# Shaping an antibody against DNA polymerase III subunit chi

The target is DNA polymerase III subunit chi from Pseudomonadota: MTRIDFHLNVSDHLLYTCRLIRKAYGSGLKIVCYSTRPEVLENLDKLLWTFSEEDFLPHVLSGHPGVADTPIVLTDKADDISHYDLLINLDEQWPPFFARFERLVEIVGTDESNKALARQRYKFYKERGYPLNTFDRATA

The starting antibody Fv has these heavy and light chains: VH: QVQLKQSDAELVKPGASVKISCKASGYTPERVLYHWVKQKPEQGLDWIGYILPSKNITKYNEKFKDKVTLTADKSSSTASMHLNSLTSEDSAVYFCKRTQNKLEYWGQGTTLTVSS VL: DILMTQSHKFMSTSVGDRVSITCKASQDIETDLAWYQQKPGRSPKVLIYSASNRYTGVPDRFTGSGSGTDFTLTISNVQSEDLTDYFCQQKYNTPYTFGVGTKLELK

Predicted complex (target, then binder):
């Protein structure tokens, strides 16, 4: 049953996501990042290329012919993705395919509209009996 | 192994523009970042920005976004920094730095003097 | 912007001594910190990356430590050529800010 972690009060979603991906990749996990917003995926792609001088994180967008062989996939849909370790949700709605993953990470920002939508997703998972944990990432 | 050669020192008038170049010797891998750094006499270092030539991705320090334009030419392995509307506050030594994974190379620096 | 503070602009030491140079970040930067040495008229030279990893060719007497907000460069058995300037730089988030530097001087 998918374990779901909410990371709360994240001030820079995309940088935080890049750093989470780096940690998970270093542990041997295969990662999928989900959003229905093309600009989110484009900006994440650019940042993954540049955020770390020391680590190169091999990644592709879904639809690329190398998806099966690439440990990190950025996607707006489930098609042709066989990764099942870690799903990171960057969208305002839950990924419809999340239950296929061992872990789902929900990243919640600091603004009230983002928090309100995240509370709806939290309630959705809770009502369905998924294991939920929360981690407050208030700026250090 | 990799050497970064920057263009020669420049003496220019206020209001002019200048281009400082940074040429890398040898092979340029797919993922290299060129960073630019400003150092004024008796002052610290300011990070200006970077360019990833393979994807033409740039990032600027907000302090320099209206002053600086970064470009790169993959065929000549040359990164360039264009500074516009020069004032005396732009007088400094400018360094390029190339990073590739854990490898880091610095150019020798280019002294820019803006004087009437 | 992340502020990098080196609390001592100058530090005095003797050849053969052990000295520690400190750098403090205004927020948690994990281990994304580099240490540089710069001699007058020259480009910066990287000593330490990722807070604690010695760059290729850097002598064993240079050691980096710390995580989060507090970082230290330690020089054991100080040599005369070590009497120069040292800067920290955070590589956590753009703009990649530097400390103002610490000059190591002969006591």

Residues are numbered sequentially along each chain. All structures and binding effects described here are computed, and none has been measured.

The site spans the target's helical residues L15, R19, R22, K23, K46, W49 and T50 and a loop from F51 to F56, which includes the acidic E53, E54 and D55. Initially, the heavy chain covers W49 and T50, the light chain meets L15, R19 and R22, and both reach E53.

## The acidic loop and its neighbours

What happens when heavy K102→Y, light Y49→F and light Y96→V are combined? Predicted affinity falls. Heavy Y102 rests against target E54, which the lysine only brushed, and light F49 stays as peripheral as the tyrosine was. Light V96 loses the faint contact with target T50 and F51. Light K91 gains a salt bridge to E54, but removing a positive charge beside an acidic loop and shrinking an aromatic side chain may cost more.

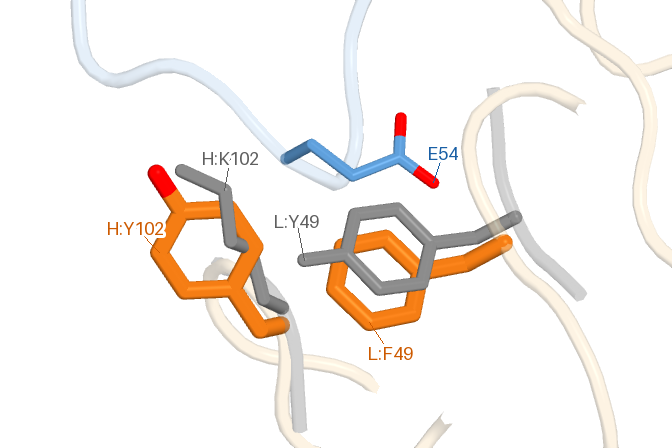
Heavy K102→Y and light Y49→F beside target E54, with old side chains gray, new ones orange and target residues blue. Here and below, any dashes link polar atoms that lie close in one sampled model; the text follows the consensus of the predictions, so the two can differ.

How does a candidate with heavy Y50→W, heavy N101→F and light E30→T fare? It is expected to reduce affinity. Heavy F101 keeps its backbone hydrogen bond to target E53 and adds packing against E54, D55 and F56. However, heavy W50 loses the hydrogen bond to target T50, and the salt bridges from light positions 30 and 32 to target R19 disappear. New hydrogen bonds to R19 from light Y92 and N93 apparently do not compensate.

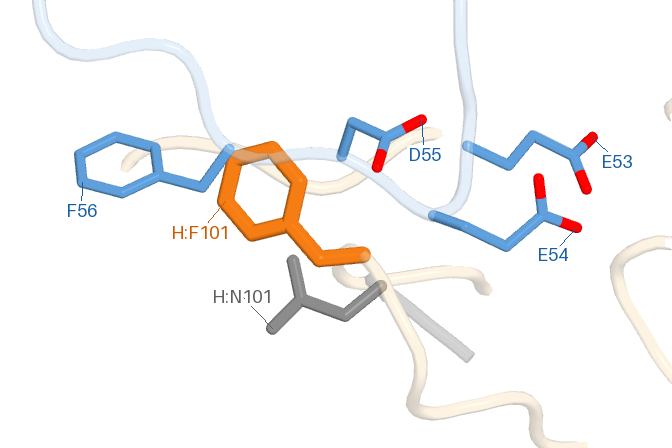
Heavy N101→F with target E53, E54, D55 and F56.

## The light chain's edge

Does light N93→D, in CDR-L3, make a difference? It is predicted to be tolerated, with no clear gain. The similarly shaped aspartate still lies against target L15, and its new charge near target D12 carries no evident penalty. The starting design is kept.

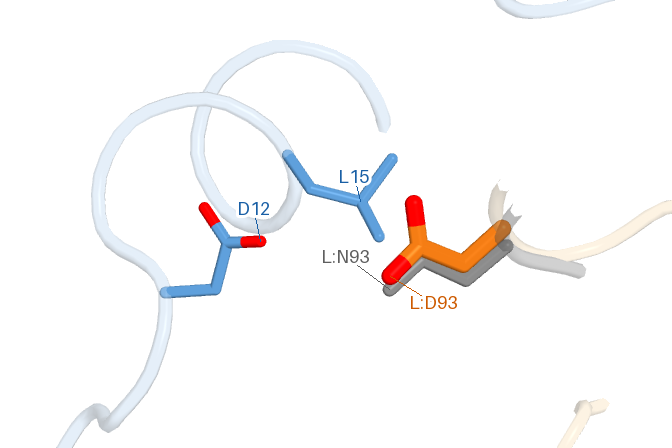
Light N93→D near target D12 and L15.

What about light S52→T, in CDR-L2? Predicted affinity is essentially unchanged. Neither side chain makes a lasting contact with the target, so the extra methyl group probably has little to act on. It is not carried forward.

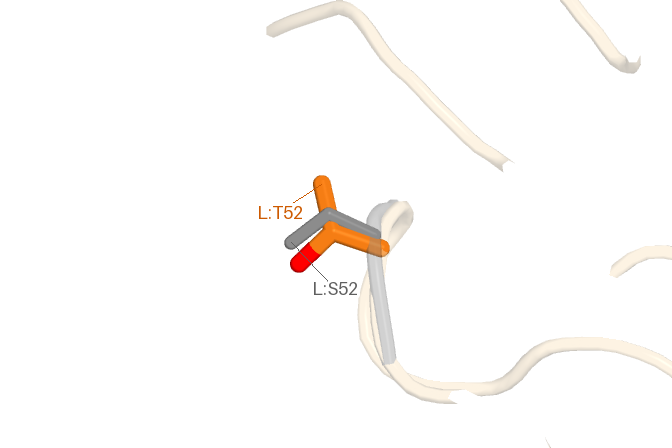
Light S52→T, with no target residue close enough to draw.

## The heavy chain at the helix

What follows from pairing heavy L33→H with heavy I57→D? The pair is predicted to be severely damaging. Originally, L33 grazes target T50 and E53, while I57 lies against target K46. An aspartate might seem a natural partner for that lysine, but the model can no longer place the antibody reliably, so the new contacts and the cause remain unknown.

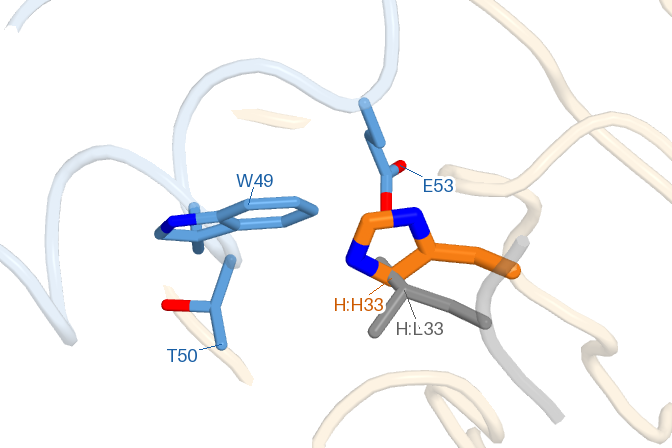
Heavy L33→H with target W49, T50 and E53.

And if heavy I57→F comes with heavy K102→I and light Y96→F? Predicted affinity falls sharply, again without a dependable binding arrangement. The substitutions enlarge the residue against target K46, remove a charge near E53 and E54, and delete a hydroxyl near T50 and F51. Both candidates that replace I57 fare badly, which suggests it matters, although neither isolates it.

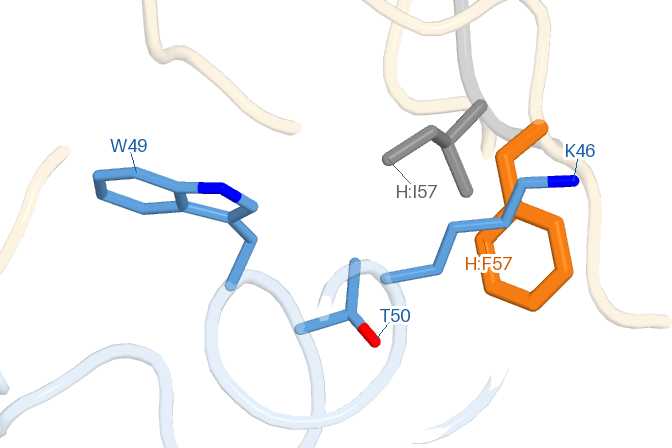
Heavy I57→F with target K46, W49 and T50.

## Charges and hydrogen bonds across the site

What is the effect of light D28→N, E30→L and K91→T together? The candidate scores below the best design so far. Position 28 has no stable contact before or after, but L30 gives up the salt bridge to target R19, and T91 gives up the one to target E53. Heavy K97 also loses its bridge to E53. Losing three charge pairs is a plausible explanation.

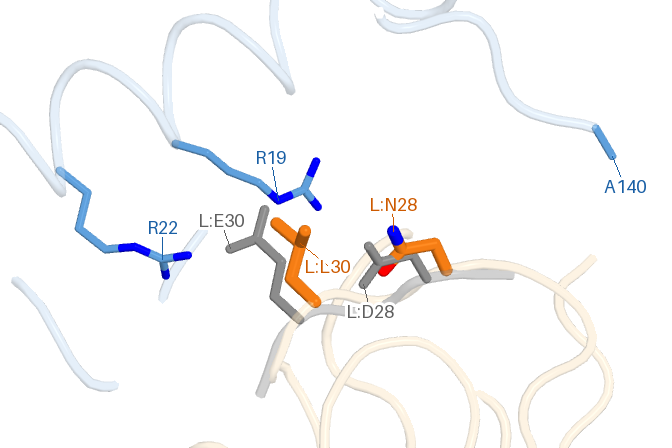
Light E30→L and D28→N with target R19, R22 and A140.

What does heavy Y50→F do on its own? It is predicted to be harmless but brings no clear benefit, so tyrosine stays. The ring still presses against target T50 after the hydrogen bond is gone. That bond therefore seems dispensable, and its loss is unlikely to explain the earlier result with tryptophan.

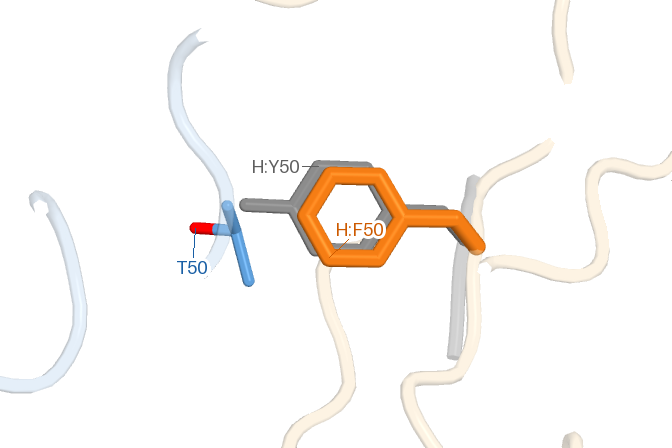
Heavy Y50→F against target T50.

How does heavy K102→Y combine with light N93→L? The two are expected to reduce affinity greatly. Heavy Y102, like the lysine, only skims target E53 and E54, while light L93 makes less contact with target L15 than asparagine did. Light Y92 gains a hydrogen bond to target R19, but light E30 and D32 both lose their salt bridges to it. Placing leucine beside leucine evidently does not ensure good packing.

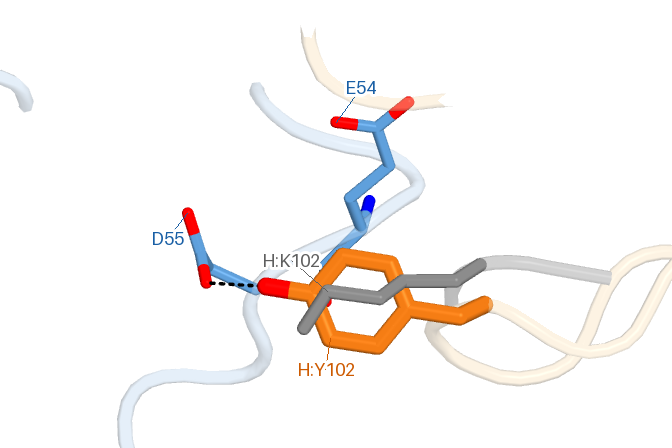
Heavy K102→Y near target E54 and D55.

## Around target E53 and L15

What comes of heavy H35→Y, in CDR-H1? Predicted affinity rises, and this becomes the best design so far. Histidine's hydrogen bond to target E53 gives way to packing by the larger ring. Elsewhere, heavy K102 forms a salt bridge with target D55, light K91 forms one with E54, and light Y96 hydrogen-bonds to the backbone of F51. The tyrosine may seat the loop so that these neighbours can reach it.

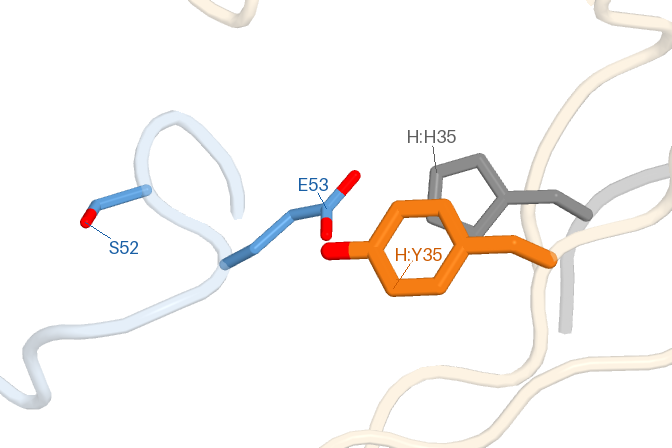
Heavy H35→Y with target S52 and E53.

With heavy Y35 in place, how does light N93→D behave? Once more it is predicted to be tolerated, without an advantage, and is not kept. The contact with target L15 persists, and the aspartate again sits near the like charge of target D12.

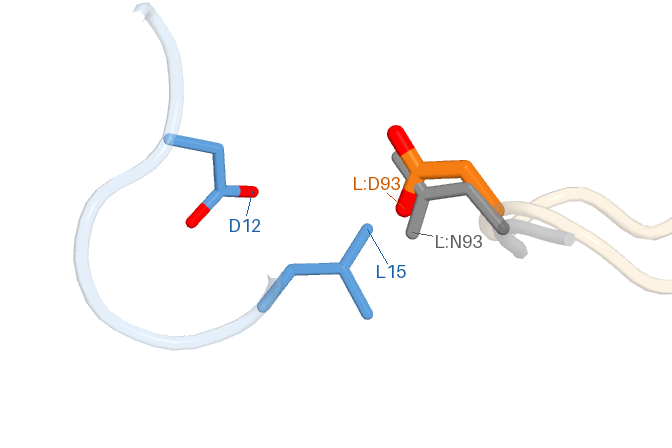
Light N93→D beside target D12 and L15.

What does heavy T99→S, in CDR-H3, change? Predicted affinity holds about level, so the best design so far stands. Without threonine's methyl group, packing against target E53 dwindles to a slight touch, which suggests that the methyl contributes little.

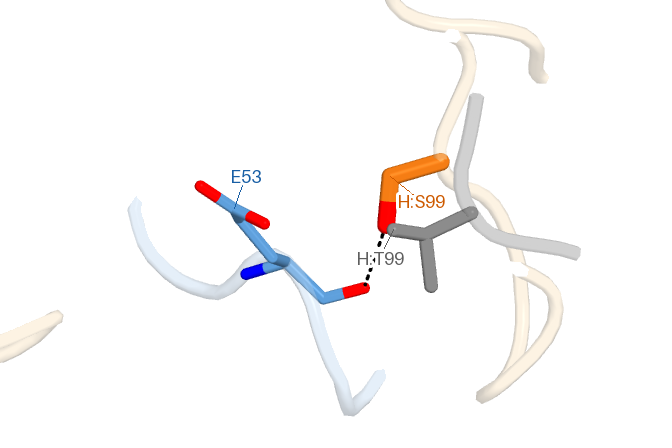
Heavy T99→S next to target E53.

What if heavy T99→S and light N93→D are joined by light L33→F? The combination is predicted to be advantageous, and all three are carried forward. Heavy S99 now both hydrogen-bonds to and packs against target E53, while light D93 stays on L15. Heavy R31 and K102 gain hydrogen bonds to the backbones of E53 and E54, respectively. Light E30 switches its salt bridge from target R19 to R22, and light D32 also lets go of R19.

Light position 33 has no steady target contact with either side chain. Since the other two substitutions were neutral separately, F33 may act indirectly, or the three may work only together.

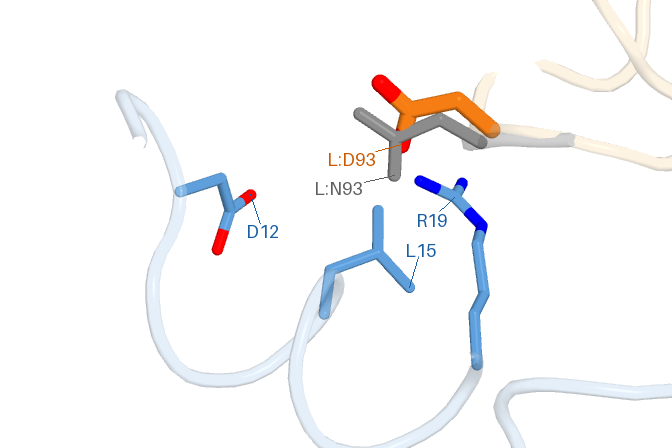
Light N93→D with target D12, L15 and R19.

What happens on adding heavy V32→T and heavy E104→Q? The candidate scores above the best design so far, and both are kept. Position 32 stays out of regular contact with the target. At position 104, a negative charge close to target E53 becomes a neutral amide that only grazes it. Relief of repulsion is a likely reason, though the contribution of T32 cannot be separated.

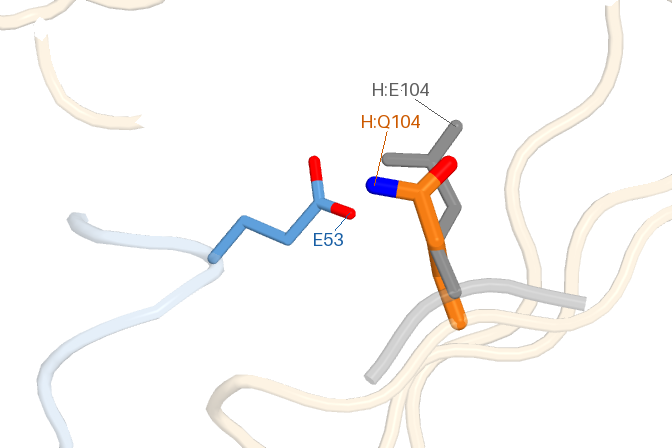
Heavy E104→Q near target E53.

## The whole interface

This last candidate is the best overall, with a confidently modelled interface and a predicted affinity far above the starting design's. It carries heavy V32→T, H35→Y, T99→S and E104→Q, plus light L33→F and N93→D.

Its sequences are: VH: QVQLKQSDAELVKPGASVKISCKASGYTPERTLYYWVKQKPEQGLDWIGYILPSKNITKYNEKFKDKVTLTADKSSSTASMHLNSLTSEDSAVYFCKRSQNKLQYWGQGTTLTVSS VL: DILMTQSHKFMSTSVGDRVSITCKASQDIETDFAWYQQKPGRSPKVLIYSASNRYTGVPDRFTGSGSGTDFTLTISNVQSEDLTDYFCQQKYDTPYTFGVGTKLELK

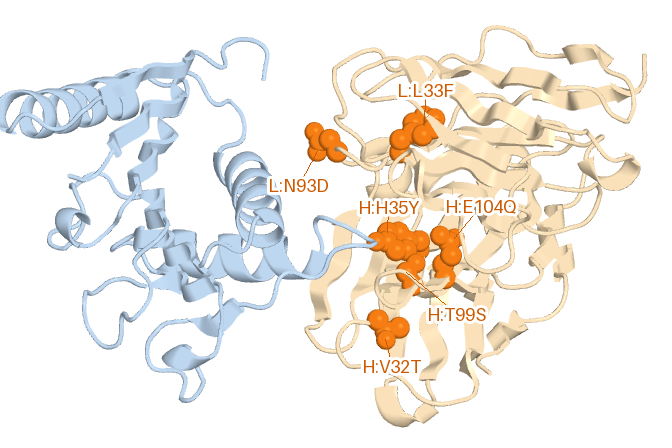
The final complex, with the target pale blue, the binder pale orange and side chains that differ from the start shown as orange spheres.

The predictions favor surrounding the target's acidic loop with complementary groups. Lysines at heavy 97 and light 91 pair with E53, the latter also reaching E54, and heavy K102 pairs with D55. Tyrosine at heavy 35 and a small hydroxyl-bearing residue at heavy 99 fit against E53, while heavy R31 and light Y96 hydrogen-bond to the loop's backbone.

On the helices, the modelled interface uses an aromatic ring at heavy 50, either tyrosine or phenylalanine, and the aliphatic heavy L52 and I57 to cover target K46, W49 and T50. Light D32 supplies a negative charge for target R22, and light Y92 packs against and hydrogen-bonds to R19.

The predictions lean against an acid at heavy 104, replacing heavy I57, or exchanging the loop-facing lysines for uncharged residues, although each of these lessons comes from substitutions made in groups.